User: How does this starting nanobody sit on Pcc1, a transcription factor from Candidatus Bathyarchaeota?

Target: MSKNAKATIHLRFGDQKQIDTLLAALMPEVKAPPTHRSSVSLQKGDCTLTLMVTAEDTVALRATLNAYLRWINSTLNVLNVIEKT

Nanobody: QVQLVESGGGLVQAGDSLRLSCAASGRTENVIFAGWFRQALGKEREFVAVINWGGSYTYYTDSVKGRFTISRDNAKNTVYLQMNSLKPEDTAVYYCARYTTFRAGRGRSPDAVDYWGQGTQVTVSS

Computed backbone of the complex, before any changes:
């Protein structure tokens, strides 16, 4: 009964470079999820990323989703600034 | 789907160097990380090194830092482990690994590996 909230988020991108940039920023050993109450995975596809989160409850699920989506958005904003210069 | 072939293992003396290679074939486009693990006789398979997509981040288990270097050649779909100043404690079967999924906090766990090679023996005599 410890993990009973799940979300799967499919992110579609205009080109593969955005995905490759996000994956280049990942350090496979670096972070547990923001709480021990959740687990997180990311899987690469053709111009897609699939974010999968399982959590003990909806509060943990929302916190974890917000943290990862915020990280993705921030990383892509940096890429967009670089490409425009 | 992804097939991995290690090469470069062998018998050497303490202080010698070896370079392991791991060529990948098949459906490699979704591979995001590559790594090396090792298993000594009678022990569990343990993490050695990992490299991210693009090669900008590497991480090593403490016992090999400064002696081993992981690198990759994306054009050849090949990952290398340069092993310098080898010690008898480095004796093991070395397995290359490929990850197609990022599993937060688990990159050093064998459970996080999606594809394994067959292993290559490295034996370091004193």
């Amino acid at each position: 009964m410890s993990k009973n909230a799940k979300a799967t988020i499919h992110l579609r991108f205009g080109d593969q470079k955005q995905i490759d940039t996000l994956l280049a920023a990942l350090m496979p050993e670096v972070k547990a999820p923001p709480t021990h109450r959740s687990s997180v995975s990311l899987q690469k596809g053709d111009c897609t990323l699939t974010l999968m989160v399982t959590a003990e409850d909806t509060v943990a699920l929302r916190a974890t989703l917000n943290a990862y989506l915020r990280w993705i958005n921030s990383t892509l904003n940096v890429l967009n600034v670089i490409e425009k210069t | 789907q992804v097939q991995l072939v290690e090469s470069g293992g062998g018998l050497v003396q303490a202080g010698d160097s070896l370079r392991l290679s791991c060529a990948a074939s098949g459906r490699t486009e979704n591979v995001i990380f590559a790594g090396w693990f090792r298993q000594a006789l009678g022990k569990e398979r343990e993490f050695v090194a990992v490299i991210n997509w693009g090669g900008s981040y590497t991480y090593y288990t403490d016992s090999v830092k400064g002696r081993f270097t992981i690198s990759r050649d994306n054009a050849k779909n090949t990952v290398y482990l340069q092993m310098n100043s080898l010690k008898p404690e480095d004796t093991a079967v070395y397995y290359c690994a490929r990850y197609t999924t990022f599993r937060a906090g688990r990159g050093r766990s064998p459970d996080a590996v999606d594809y394994w090679g067959q292993g290559t023996q490295v034996t370091v005599s004193s």

Reply: All structures and binding outcomes here are predictions, with no measurements behind them. Numbering is sequential along each chain.

The binder's CDR1 and CDR2 loops cover a helical stretch of the target, with I32 against L23, F33 against L26 and P28, and W53 against D20 and A24. In CDR3, F102 and A104 form backbone hydrogen bonds with the target's strand residues L42 and V40.

User: Is F33P with Y59D likely to hurt the interaction?

Reply: Yes, it likely hurts. Before the swaps, F33 in CDR1 rests on the target's L26 and P28, and Y59 in CDR2 on its E29. Afterward, no reliable pose emerges. Losing both rings, or putting an acid near E29, could be responsible.

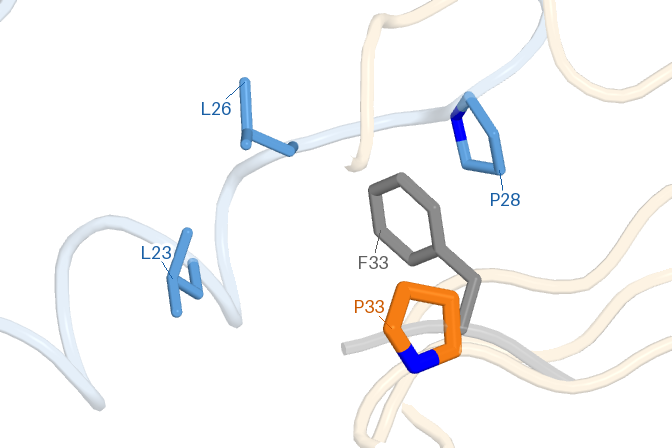
F33P overlaid on the earlier pose near L23, L26 and P28, with the old side chain gray, the new orange and target residues blue. The close-ups each come from a single predicted structure, whose polar contacts are dashed; some don't hold up in repeat predictions, and the text doesn't count them.

User: Suppose G105A goes in. Is that an upgrade?

Reply: No, a predicted downgrade. This CDR3 glycine only grazes the target's A32, yet alanine leaves the pose uncertain. The loop may need glycine's flexibility.

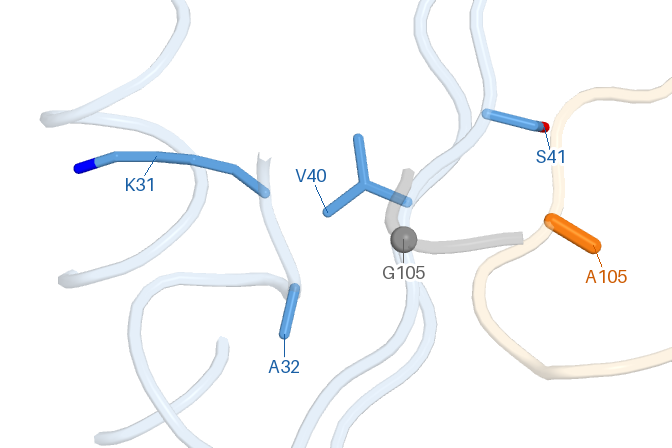
G105A overlaid on the earlier pose near target K31, A32, V40 and S41.

User: Is F102Y bad news for binding?

Reply: No, it's predicted to be good news, and becomes the running best. Tyrosine keeps the packing on the target's L26 and L42 and the backbone bond to L42, but loses P28. These contacts don't explain the gain.

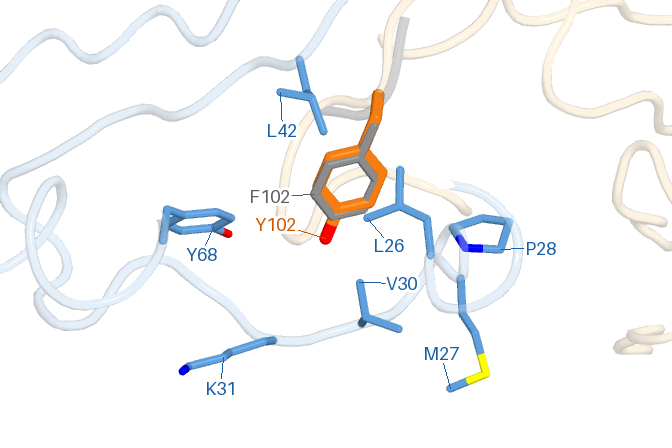
F102Y among target L26, M27, P28 and L42.

User: Would Y102F with G105E hurt?

Reply: Yes, it likely hurts badly. Y102 holds the target's L26 and L42 while G105 has no steady partner, and the variant cannot be placed confidently. Since F102 merely restores the starting residue, suspicion falls on the glutamate.

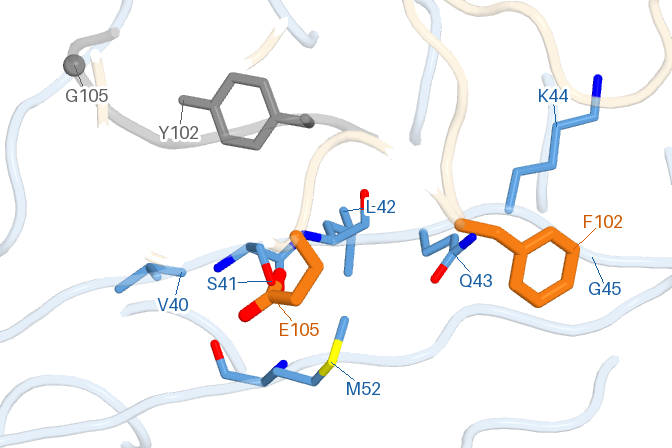
Y102F and G105E overlaid on the earlier pose near target V40 through K44.

User: Would T100D, A104V and G107L together be an upgrade?

Reply: Yes, a large predicted upgrade, and all three CDR3 swaps join the running best. V104 keeps alanine's backbone bond to the target's V40 and adds packing against it, plausibly because branched valine suits strand pairing. D100, like threonine, only skims the target's strand, and L107 has no steady contact where glycine brushes E29.

Elsewhere, the binder's V31 gains a backbone hydrogen bond to K44, T101 bonds to Q43 and I32 packs against Q43, while F33 and Y102 stop packing on L26. No single swap can take the credit.

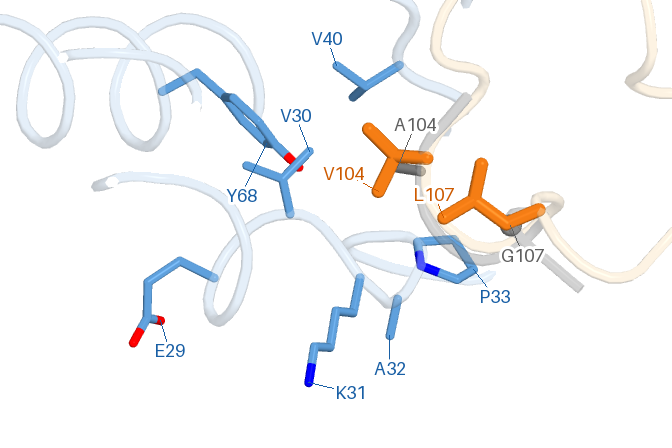
A104V and G107L near target E29, V40 and Y68.

User: Is the combination of V31Y, Y57E and G105W bad news?

Reply: Yes, very bad news in the prediction. In the running best, V31 bonds to the target's K44, Y57 in CDR2 lies against M27 and K31, and G105 grazes V30. The variant has no dependable pose. Added bulk or the lost Y57 ring could be to blame.

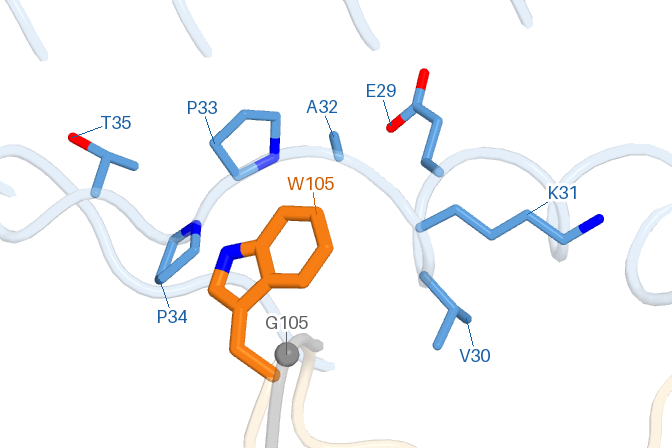
G105W beside target E29 through T35.

User: Are F33A and N52S likely to hurt?

Reply: No, they should help, and both enter the running best. A33 gives up most of phenylalanine's contact with the target's M27, while S52 in CDR2 packs against A24 and M27, where asparagine only brushes A24. The binder's V104 also reaches Y68, and L107 reaches M27. Smaller side chains may let the helix settle closer.

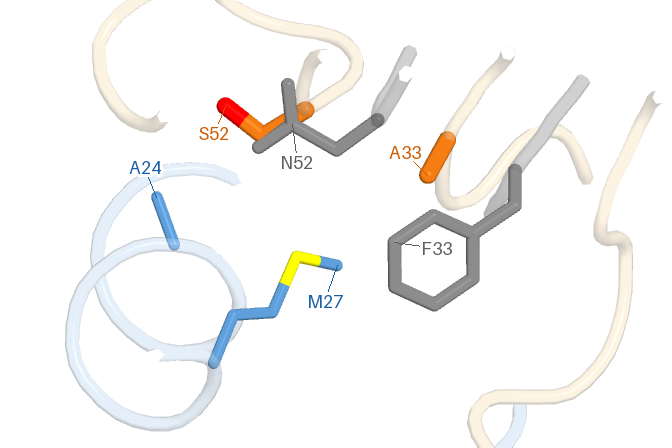
N52S and F33A beside target A24 and M27.

User: Suppose G105Y and R106E go in. An upgrade?

Reply: No, a predicted downgrade. Y105 keeps the backbone hydrogen bond that glycine now makes to the target's E29, and adds packing on E29 and K31 through P34. Position 106 grazes E29 either way. Charge repulsion there or loop strain might outweigh the extra contact.

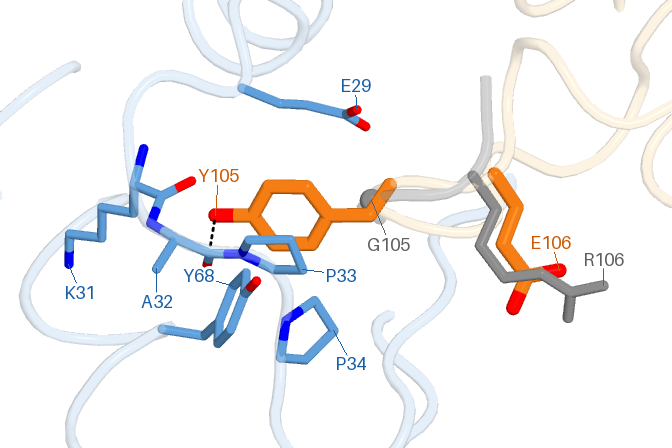
G105Y and R106E near target E29 and K31 through P34.

User: Is R103Y bad news?

Reply: Yes, bad news as modelled. This CDR3 arginine lightly touches the target's E29, V40 and S41. Tyrosine packs on S41, and the binder's Y102 gains a bond to M27's backbone, so contacts don't explain the loss. A positive charge near E29 may be useful.

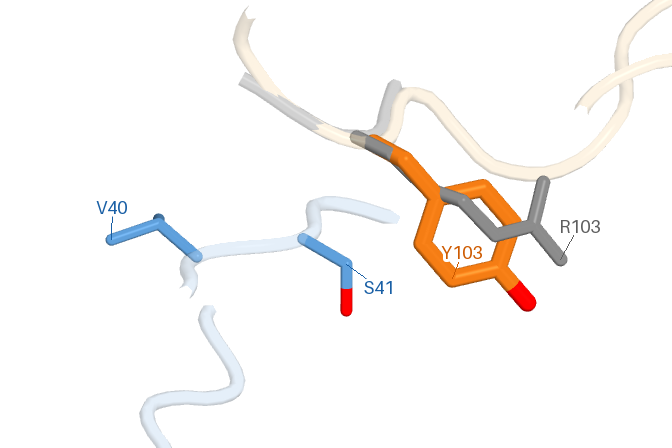
R103Y beside target V40 and S41.

User: Would Y102D with L107H hurt?

Reply: Yes, it likely hurts severely. In the running best, Y102 packs on the target's M27, E29 and L42 and hydrogen-bonds to E29 and the backbones of L26 and L42. L107 covers M27 and E29. With both replaced, the pose is unreliable, perhaps because these more polar residues cover the patch poorly and aspartate repels E29.

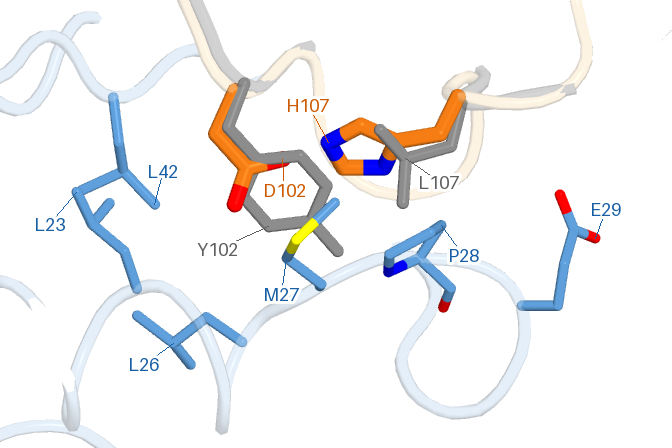
Y102D and L107H near target L26, M27, E29 and L42.

User: Is L107V alone an upgrade?

Reply: No, a predicted downgrade. Valine meets the target's V30 instead of M27 and E29, although the binder's V104 picks up E29. Leucine's longer reach probably matters for covering M27.

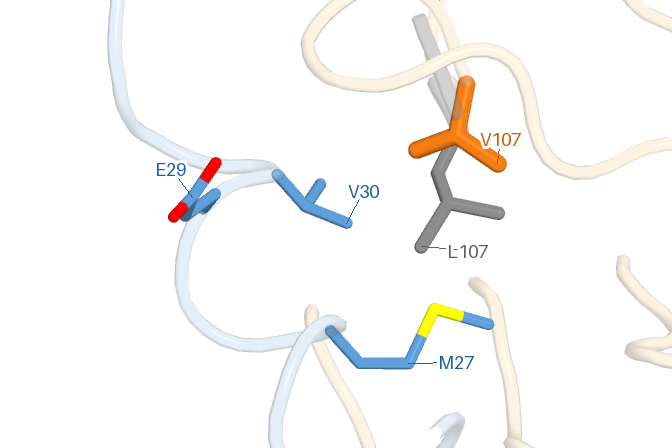
L107V near target M27, E29 and V30.

User: Is I32R bad news?

Reply: Yes, it's predicted to be very bad news. This CDR1 isoleucine sits against the target's L23 and M27, and arginine yields no trustworthy pose. A long, charged side chain probably fits poorly on that hydrophobic surface.

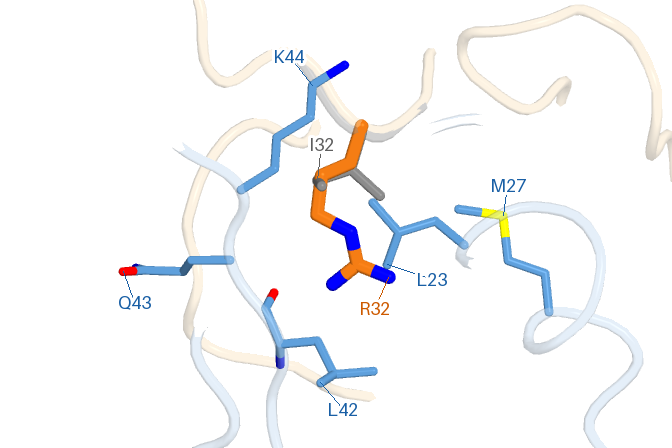
I32R overlaid on the earlier pose near target L23, M27 and K44.

User: Are Y57V and R106I likely to hurt?

Reply: Yes, they likely hurt a great deal. Y57 lies across the target's M27 and P28, whereas valine meets only A24. I106 loses arginine's faint contact with E29. Either the missing ring or the missing charge could contribute.

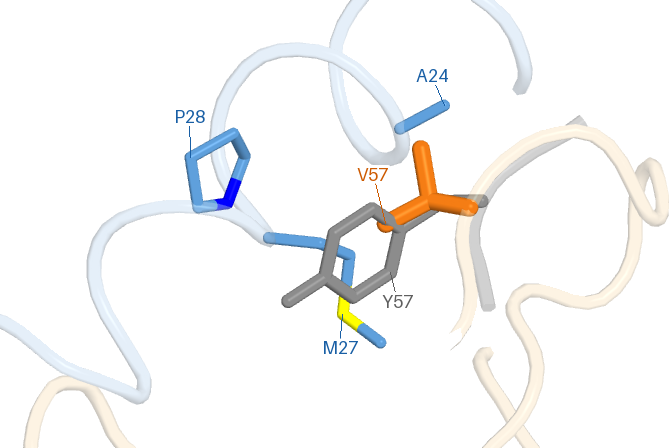
Y57V near target A24, M27 and P28.

User: Suppose G105A goes into the current running best. Is it an upgrade there?

Reply: No, a predicted downgrade. Alanine packs against the target's A32 but loses glycine's backbone bond to E29. Even a methyl group may alter the loop's shape.

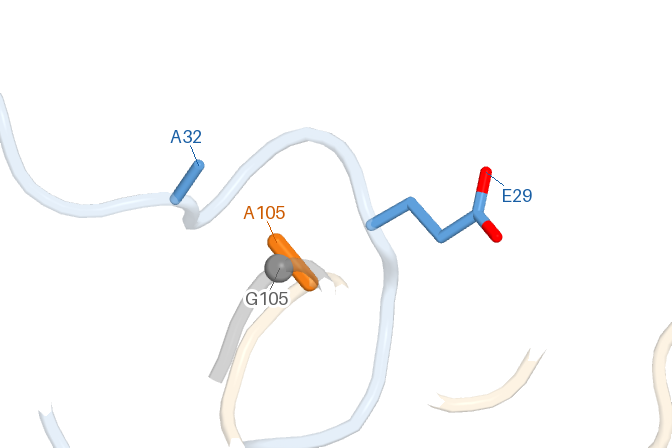
G105A beside target E29 and A32.

User: Is T101L with Y102K bad news?

Reply: Yes, very bad news by prediction. T101 packs against and hydrogen-bonds to the target's Q43, while Y102 bridges helix and strand. The variant finds no convincing pose. Leucine lacks threonine's hydroxyl and lysine lacks tyrosine's ring, and either loss might matter.

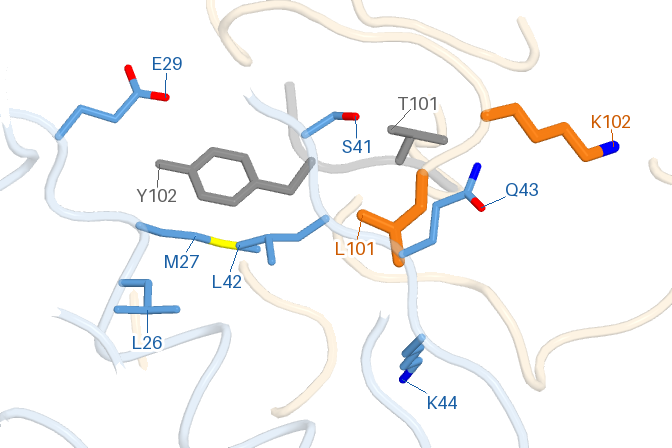
Y102K and T101L overlaid on the earlier pose near target M27, E29, L42 and Q43.

User: Would G105D hurt?

Reply: Yes, it likely hurts. Aspartate loses the backbone bond to the target's E29 and only skims E29 and K31 through P33. Since small, bulky and acidic replacements all appear in poorer candidates, glycine's backbone freedom is the likeliest common explanation.

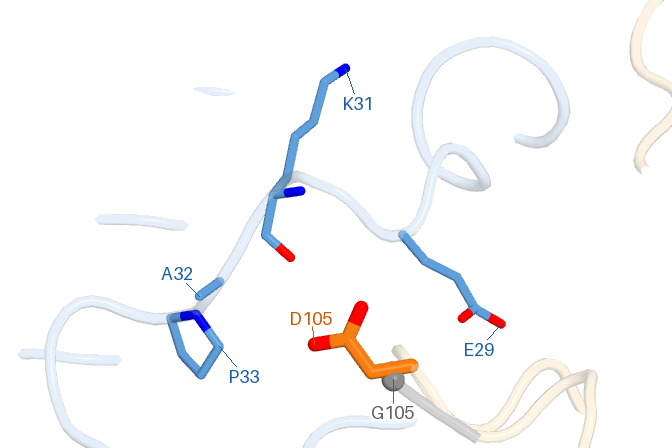
G105D near target E29, K31, A32 and P33.

User: Which candidate is best overall, and what does this target want?

Reply: The best carries F33A, N52S, T100D, F102Y, A104V and G107L. It is predicted to bind far better than the start, with a confidently modelled interface.

Final design: QVQLVESGGGLVQAGDSLRLSCAASGRTENVIAAGWFRQALGKEREFVAVISWGGSYTYYTDSVKGRFTISRDNAKNTVYLQMNSLKPEDTAVYYCARYDTYRVGRLRSPDAVDYWGQGTQVTVSS

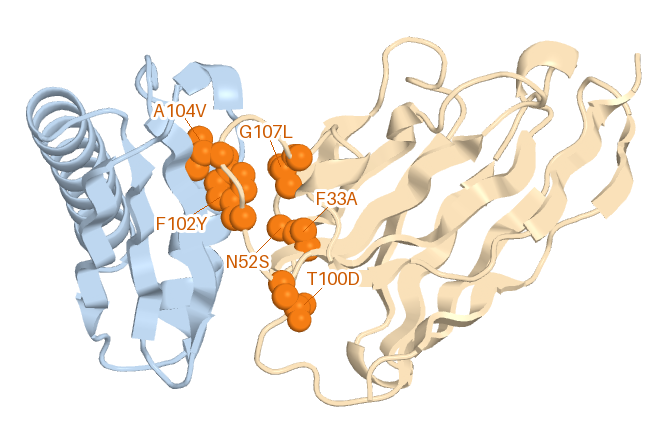
The final complex, with the target pale blue, the binder pale orange and changed side chains as orange spheres.

The predictions favor a binder that covers the target's helix around M27 while pairing with its V40 to K44 strand. On the helix, that means hydrophobic I32 and L107, aromatic Y57 and, as a pair, small A33 and S52. Along the strand, the binder's V31, Y102 and V104 supply backbone hydrogen bonds, and polar T101 engages Q43. Tyrosine at 102 links both surfaces with a ring that packs and a hydroxyl that can hydrogen-bond.

The predictions also favor keeping G105, whose backbone bonds to the target's E29, and R103 over tyrosine. They argue against arginine at 32, a shorter side chain at 107 and, less certainly because other swaps accompany them, charged residues at 102 or losing Y57 or R106. Extra contact alone does not ensure better predicted binding.